Minibinder edits against an Anaerolineae HPt domain

The starting design is a 94-residue minibinder that lays its first and third helices against an HPt domain-containing protein from unclassified Anaerolineae.

Target: MNHIDPNALDPYREMMGDEADAFVADILNTYLSNSNQLVNSIETCFASGDIATFTRAAHTLKGNSAMFGAQTLTGLALQLEQAGKTNHLENLQPIIAQLKVEYEIVRQELTELRRTLPG

Starting design: GLDDIREIFREFQRALKRLARAARDDDGDEIEIRLAKAEFKRIAKKALKRLREDEDDDDSPLEKLIRRRARKQLMRALEELARDDGDDRRRRRR

Structure prediction before any mutation:
Amino acid sequence: MNHIDPNALDPYREMMGDEADAFVADILNTYLSNSNQLVNSIETCFASGDIATFTRAAHTLKGNSAMFGAQTLTGLALQLEQAGKTNHLENLQPIIAQLKVEYEIVRQELTELRRTLPG
Amino acid sequence: GLDDIREIFREFQRALKRLARAARDDDGDEIEIRLAKAEFKRIAKKALKRLREDEDDDDSPLEKLIRRRARKQLMRALEELARDDGDDRRRRRR
């Protein structure tokens, strides 16, 4: 039961030809280097009442995670984004906690996928 | 965002597959290959235009990476097709 789809990037690989492995590695490195900040922003901006930044971080995490077929993480990020957009902010802490747990699983699976590639 | 970029890649991939299929068909018509090349050019140029128009300074690092690499690859594909058109005009007889 994978929390990502390891084949989600196949269209990009096909487009890139002999550079496919390097491109996927760059995508993975970029996601892994920046996604912790998005998760931290979701948590800290919610706590501080910066709902605009919270909502944007959720939106970005949703889009980036969907790229890998991470459906559970994407769905949690969507709920948080919608909550911010509609200002329905009640009882979001359990959803944020779930998102942090799911993000760690996705991060570990993407880290393992990254190890199968050169560089 | 990334949904738009994914749509661009899917359209490009479909056009590439149609062109590859047309070129491999033993009964392939020179007109069919020419139409597939024209459609591929149209989609690639549309994709390049969309990638430039949709670019935003607030794009995430991942979005910026993918736009840059997609634009580079689309430009290479158009250049390769332009060279291939010259060669195909000389060799396209059955």
């Amino acid at each position: 039961m994978n929390h990502i789809d390891p084949n989600a990037l196949d269209p990009y690989r096909e487009m890139m030809g002999d550079e496919a492995d390097a491109f996927v590695a760059d995508i993975l490195n970029t996601y892994l280097s920046n996604s912790n900040q998005l998760v931290n922003s979701i948590e800290t901006c919610f706590a501080s009442g910066d709902i605009a930044t919270f909502t944007r971080a959720a939106h970005t995490l949703k889009g980036n995670s969907a790229m890998f077929g991470a459906q559970t993480l994407t769905g949690l990020a969507l709920q948080l984004e919608q909550a911010g957009k509609t200002n329905h902010l009640e009882n979001l802490q359990p959803i944020i906690a779930q998102l942090k747990v799911e993000y760690e699983i996705v991060r570990q699976e993407l880290t393992e996928l990254r190890r199968t590639l050169p560089g | 965002g990334l949904d738009d970029i994914r749509e661009i890649f899917r359209e490009f991939q479909r056009a590439l597959k149609r062109l590859a299929r047309a070129a491999r068909d033993d009964d392939g018509d020179e007109i069919e290959i020419r139409l597939a090349k024209a459609e591929f050019k149209r989609i690639a140029k549309k994709a390049l235009k969309r990638l430039r128009e949709d670019e935003d300074d607030d794009d995430s690092p991942l979005e910026k990476l993918i736009r840059r690499r997609a634009r580079k690859q689309l430009m290479r594909a158009l250049e390769e097709l332009a060279r291939d058109d010259g060669d195909d005009r000389r060799r396209r007889r059955r």

On binder helix 1, Arg6, Phe9, Phe12 and Gln13 cover target Tyr12, Glu14 and Met15. On helix 3, Leu62, Leu65 and Ile66 meet a hydrophobic patch around target Phe23, Ile27 and Met67, while Arg69 and Arg76 reach acidic side chains nearby.

Structures and binding outcomes alike are predictions from modeled interfaces, not measurements. Each design is compared with the parent, the best design so far. Edited residues always belong to the binder, and the residues they contact to the target.

Design 1. Phe9→Pro + Arg69→Ile + Arg76→His. Phe9 lies against target Tyr12 and Met15; both arginines pair with Glu19, and Arg69 also with Asp26. The edits are predicted to destabilize the complex severely, leaving no reliable binding position. Proline may disrupt helix 1, and neither arginine replacement is reliably charged.

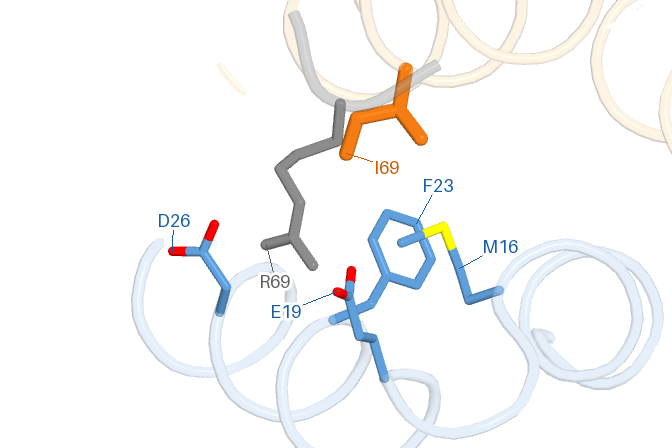
Arg69→Ile near target Glu19, Phe23 and Asp26, with the old side chain gray, the new one orange and target residues blue. Each close-up shows one of several predicted models, with close polar atoms joined by dashes; only those that persist from model to model count as bonds in the text.

Design 2. Arg6→Met + Lys17→Arg. Arg6 rests on target Tyr12, and Lys17 grazes Glu14. This design is predicted to bind more tightly and becomes the parent. Met6 covers both Pro11 and Tyr12, Arg17 forms a salt bridge with Glu14, and binder Arg10 now reaches Pro11. Better nonpolar packing and the new charge pair could both contribute.

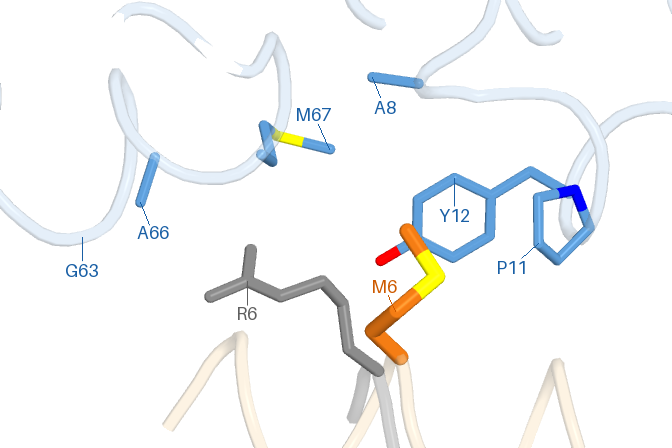
Arg6→Met beside target Pro11 and Tyr12.

Design 3. Met6→Ile + Phe12→Leu + Arg69→Leu. The old residues contact, respectively, target Pro11 and Tyr12, Met15, and Phe23 and Asp26. Much weaker binding is predicted. Ile6 keeps only Tyr12, Leu12 loses Met15, and Leu69 keeps Phe23 without the salt bridge. The losses probably add up.

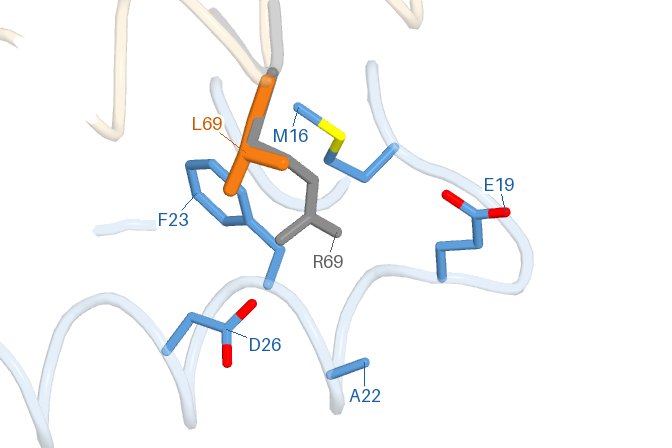
Arg69→Leu near target Phe23 and Asp26.

Design 4. Pro61→Gln + Leu62→Met + Leu65→Phe + Arg69→Trp. Pro61 meets target Asn34; Leu62 nestles among Ile27, Thr30, Asn64 and Met67; Leu65 and Arg69 flank Asp26. The set is predicted to destabilize the complex greatly, and the binder cannot be placed with confidence. Bulkier side chains may crowd this face of helix 3.

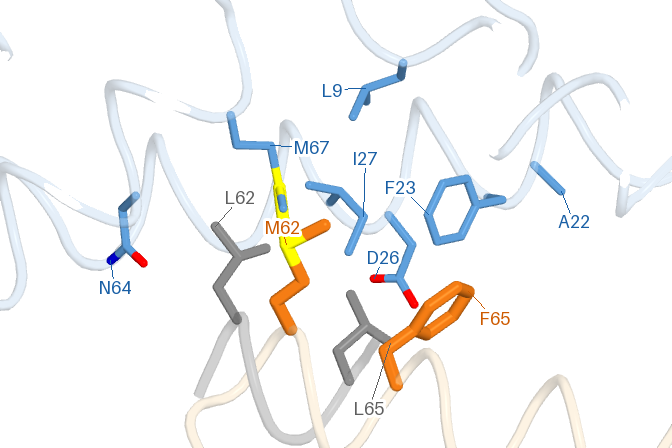
Leu62→Met and Leu65→Phe around target Asp26, Ile27 and Met67.

Design 5. Phe12→Met + Gln73→Glu. Both old residues touch target Met15, with Gln73 also hydrogen-bonding to its backbone and contacting Met16. Predicted binding is about unchanged, and the parent stays. Met12 makes no lasting contact, and Glu73 keeps the packing without the hydrogen bond, so neither lost interaction seems essential.

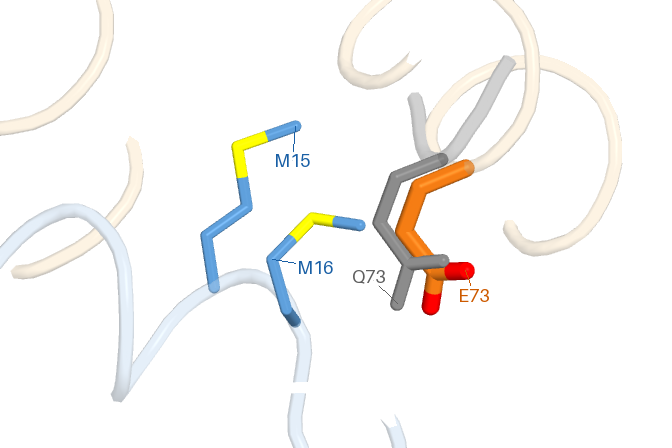
Gln73→Glu beside target Met15 and Met16.

Design 6. Leu2→Gln + Arg10→Gln + Ile66→Ser + Ala70→Ile. Leu2 touches target Asn64, Arg10 touches Pro11, and Ala70 skims Met15; Ile66 sits among Tyr12, Phe23, Ile27 and Met67. The design is predicted to bind far more weakly, with no dependable docked structure. A small polar serine in that hydrophobic cluster is a likely cause, though untested alone.

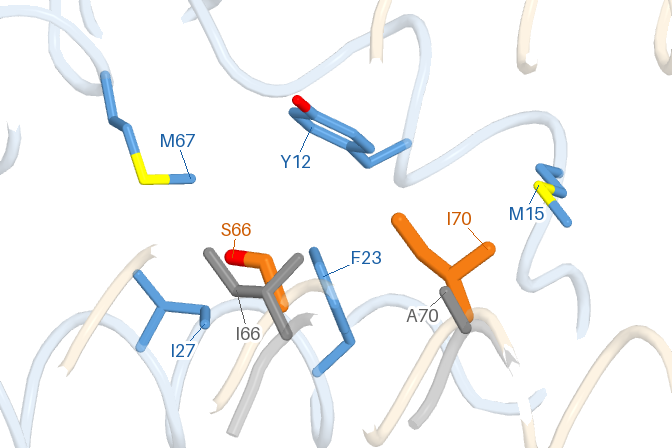
Ile66→Ser and Ala70→Ile near target Tyr12, Met15, Phe23 and Ile27.

Design 7. Arg10→Glu + Leu62→Glu. Arg10 leans on target Pro11, and Leu62 fills the site between Ile27 and Met67. The pair is predicted to destabilize the complex sharply, and its arrangement becomes uncertain. Burying a carboxylate at position 62 would plausibly be costly.

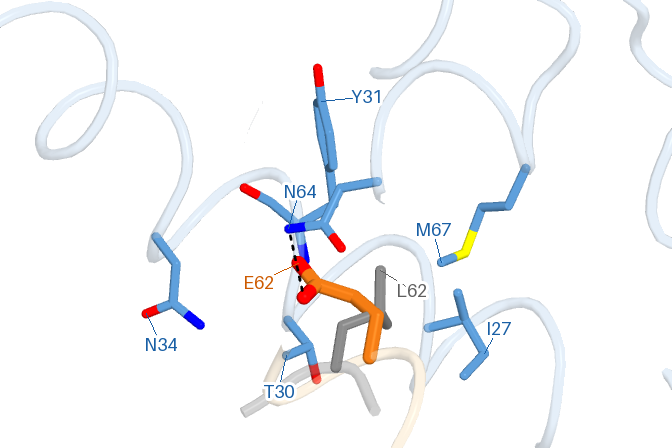
Leu62→Glu among target Ile27, Thr30, Asn64 and Met67.

Design 8. Ile5→Leu + Leu65→Gln + Arg69→Asn + Gln73→Pro. Ile5 brushes target Tyr12, Leu65 lies along Asp26 and Ile27, Arg69 pairs with Asp26, and Gln73 bonds to the Met15 backbone. Weaker binding is predicted. Gln65 hydrogen-bonds to Thr30 and the Asp26 backbone, and Asn69 to Tyr12. These bonds apparently cannot offset the lost salt bridge, a proline within helix 3, and binder Met6 leaving Pro11 and Tyr12.

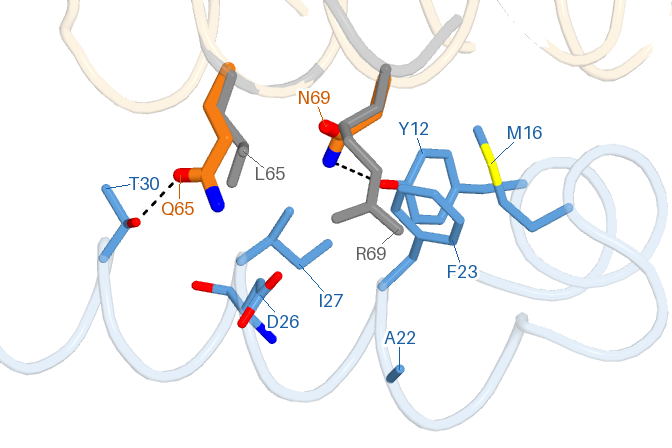
Arg69→Asn and Leu65→Gln near target Tyr12, Asp26 and Thr30.

Design 9. Ala70→Ile + Gln73→Glu + Leu74→Phe. All three old residues border target Met15, Ala70 only faintly. The edits are predicted to destabilize the complex substantially. Ile70 gains contact with Met15, but Glu73 and Phe74 lose it, and Glu73 approaches the like-charged Glu19. Since design 5 tolerates Glu73, the added bulk may be what unsettles the fit.

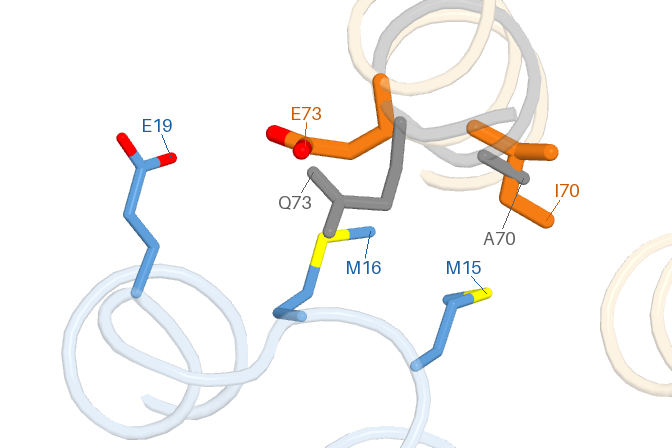
Gln73→Glu and Ala70→Ile near target Met15, Met16 and Glu19.

Design 10. Arg10→Glu + Gln13→Ser + Leu74→Ile. Arg10 and Gln13 touch target Pro11, Gln13 hydrogen-bonds to Glu14, and Leu74 contacts Met15. Little change in binding is predicted, so the parent stands. Glu10 only grazes Pro11, Ser13 still touches Glu14, and Ile74 retains Met15. Tolerance of Glu10 here points to Leu62→Glu as the main problem in design 7.

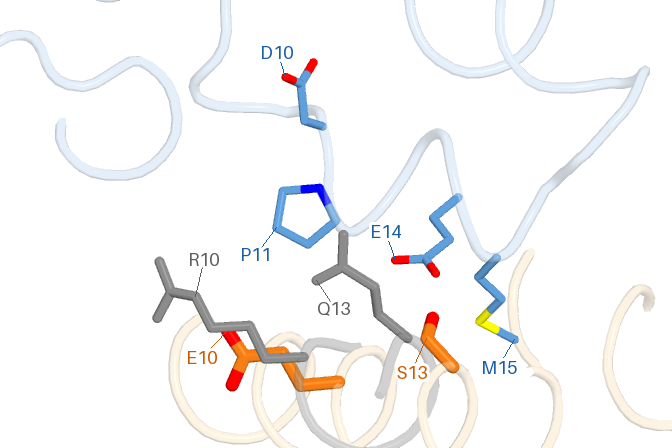
Gln13→Ser and Arg10→Glu beside target Pro11 and Glu14.

Design 11. Ser60→Gln + Leu62→Tyr + Arg69→Trp + Gln73→Trp. Loop residue Ser60 skirts target Thr60 and Asn64, Leu62 contacts Ile27 and Met67, Arg69 pairs with Asp26, and Gln73 meets Met15 and Met16. This design is predicted to bind much more weakly, and no trustworthy complex emerges. Three large rings probably overfill the interface.

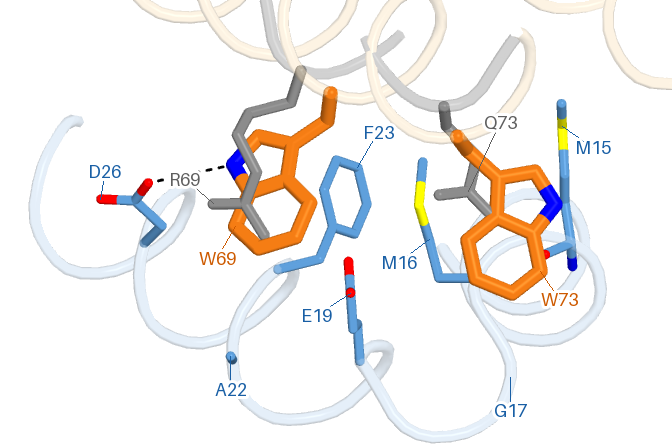
Arg69→Trp and Gln73→Trp near target Met15, Met16, Phe23 and Asp26.

Design 12. Arg10→Lys + Phe12→Tyr + Leu65→Ile. The old residues rest on target Pro11, Met15, and Asp26 and Ile27, respectively. The combination is predicted to destabilize the complex. The first two contacts survive, but Ile65 touches only Thr30, suggesting that its branching suits the site less well than leucine's.

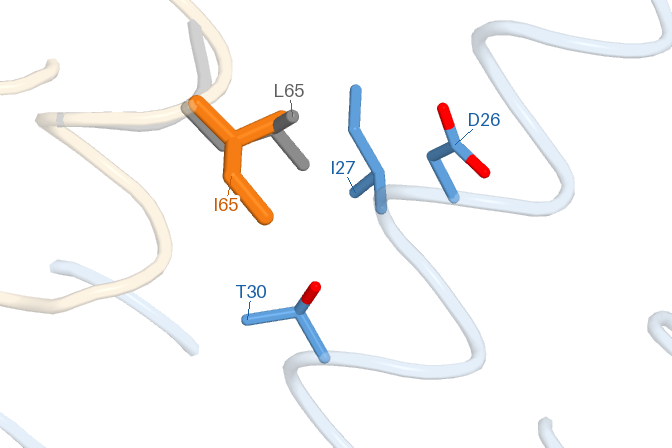
Leu65→Ile near target Asp26, Ile27 and Thr30.

Design 13. Leu2→Tyr + Arg17→Tyr + Arg69→Lys. Leu2 contacts target Asn64, while Arg17 and Arg69 form salt bridges with Glu14 and Asp26. Predicted binding is far weaker. Tyr2 adds contacts with Gly63 and Met67 and a hydrogen bond to Asn64, and Lys69 keeps its bridge, but Tyr17 loses Glu14. That missing charge pair may explain part of the drop.

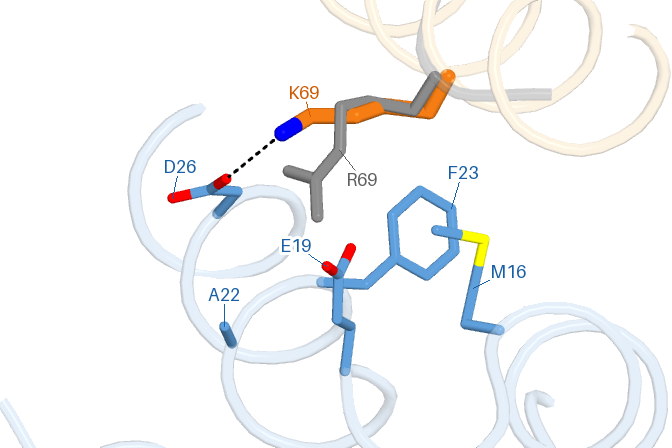
Arg69→Lys near target Phe23 and Asp26.

Design 14. Arg10→Phe + Arg17→Ile + Gln73→Glu. The old side chains engage target Pro11, Glu14, and Met15 and Met16, respectively. A large destabilization is predicted. Phe10 stays on Pro11, but Ile17 loses Glu14 and Glu73 keeps only Met16. Removing positive charge and adding negative charge likely suits this acidic surface poorly.

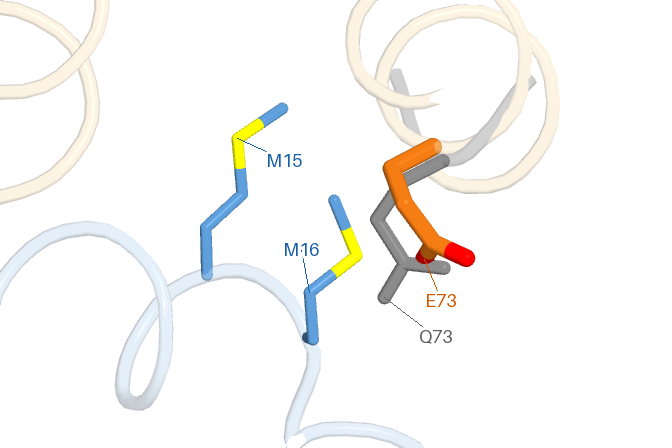
Gln73→Glu next to target Met15 and Met16.

Design 15. Leu2→Met + Leu62→Tyr + Ala70→Ser. Leu2 and Leu62 share target Asn64, Leu62 also reaches Ile27, Thr30 and Met67, and Ala70 brushes Met15. The design is predicted to bind far more weakly, with its placement unresolved. As in design 11, tyrosine may not fit at position 62.

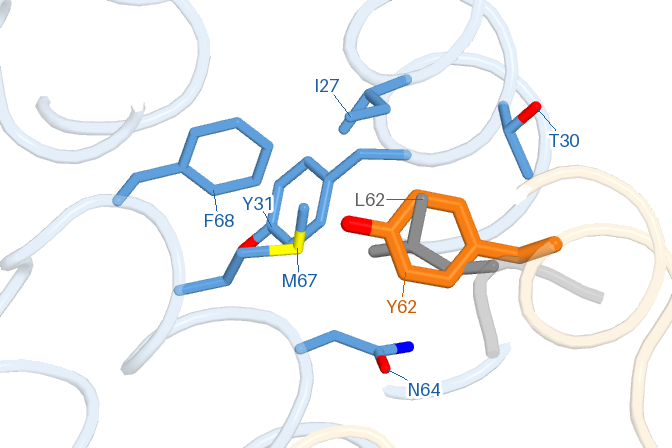
Leu62→Tyr among target Ile27, Thr30, Asn64 and Met67.

Design 16. Phe12→Met + Gln13→Val + Asp87→Ala. Phe12 touches target Met15, Gln13 contacts Pro11 and hydrogen-bonds to Glu14, and Asp87 has no regular partner. The edits are predicted to stabilize the complex, making this the parent. Met12 touches Met15, and Val13 lies against Pro11 and Glu14. Nonpolar packing may serve position 13 better than a hydrogen bond, though no edit is isolated.

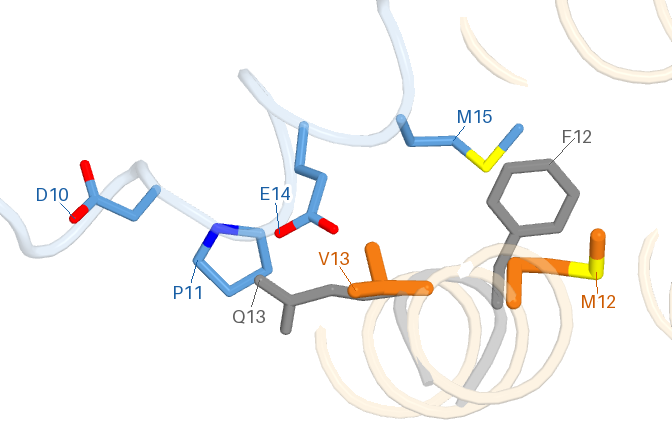
Gln13→Val and Phe12→Met beside target Pro11, Glu14 and Met15.

Design 17. Phe9→Tyr + Leu16→Thr + Leu62→Ile + Arg69→Lys. Phe9 covers target Pro11, Tyr12 and Met15, Leu16 grazes Glu14, Leu62 meets Ile27 and its neighbors, and Arg69 spans Met16, Phe23 and Asp26. Much weaker binding is predicted. Tyr9 trades Pro11 for Phe23, Ile62 trades Ile27 for Tyr31, Thr16 loses contact, and Lys69 keeps its salt bridge but not Met16. Exact shape seems to matter even in conservative swaps.

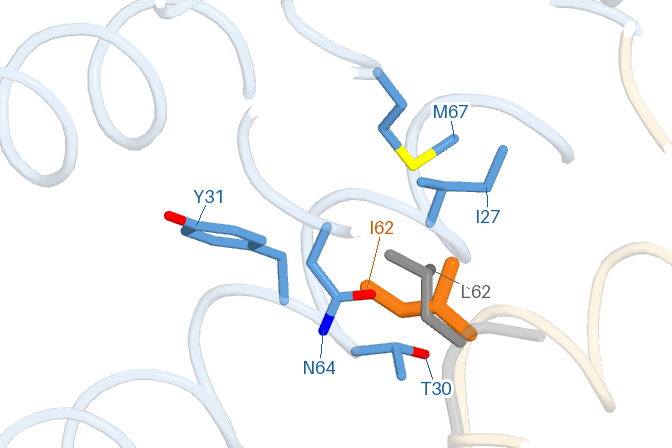
Leu62→Ile near target Ile27, Tyr31 and Met67.

Design 18. Phe9→Val + Leu16→Gln + Gln73→Arg + Asp84→Glu. Phe9 covers target Pro11, Tyr12 and Met15, Leu16 skims Glu14, Gln73 bonds to the Met15 backbone, and Asp84 has no lasting contact. This design is predicted to bind more tightly and replaces the parent. Val9 and Arg73 keep their predecessors' partners, and Gln16 hydrogen-bonds to the Glu14 backbone. Binder Val13 takes over from Met12 against Met15, and Arg76 pairs with Glu19. The smaller valine may let helix 1 settle closer, while the added positive charge may suit the acidic surroundings.

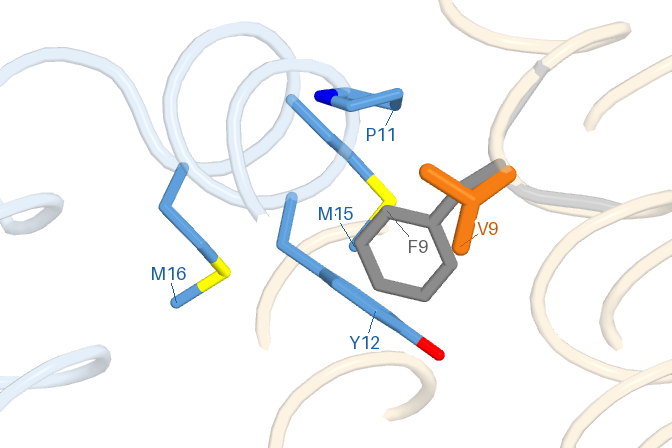
Phe9→Val against target Pro11, Tyr12 and Met15.

Design 19. Pro61→Ala + Lys72→Arg + Glu79→Lys. Pro61 touches target Asn34; the other two have no consistent partner. The complex is predicted to be about as stable as before, and the parent is kept. Ala61 lightly brushes Thr30 and Asn34, Arg72 just reaches Glu19, and Lys79 stays clear, so these positions appear peripheral.

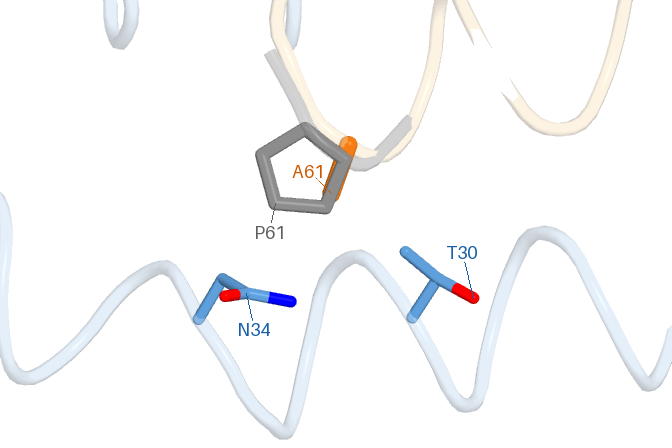
Pro61→Ala near target Thr30 and Asn34.

The best overall is design 18, which also carries the edits of designs 2 and 16. It has a confidently modeled interface and is predicted to bind far more tightly than the start.

Final design: GLDDIMEIVREMVRAQRRLARAARDDDGDEIEIRLAKAEFKRIAKKALKRLREDEDDDDSPLEKLIRRRARKRLMRALEELAREDGADRRRRRR

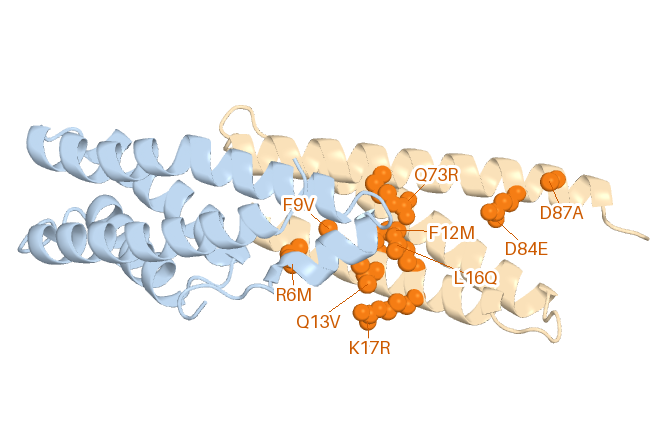
The final complex, with the target pale blue, the binder pale orange and side chains that differ from the start as orange spheres.

The predictions favor a hydrophobic center on binder helix 3: Leu62, Leu65 and Ile66 against target Ile27, with Phe23, Thr30 and Met67 around it. On helix 1 they favor modest nonpolar side chains, Met6, Val9 and Val13, over target Pro11, Tyr12 and Met15. At the edges, they favor binder Arg17, Arg69 and Arg76 facing target Glu14, Asp26 and Glu19, with binder Gln16 and Arg73 hydrogen-bonding to the target backbone. Positions 10, 12 and 61 appear more forgiving.

They disfavor large rings, buried charge or small polar residues in the hydrophobic center, prolines within the contact helices, and loss of Arg17. Every design that replaces Leu62 or Arg69 is predicted to bind more weakly, even with isoleucine or lysine, although those edits always come with others.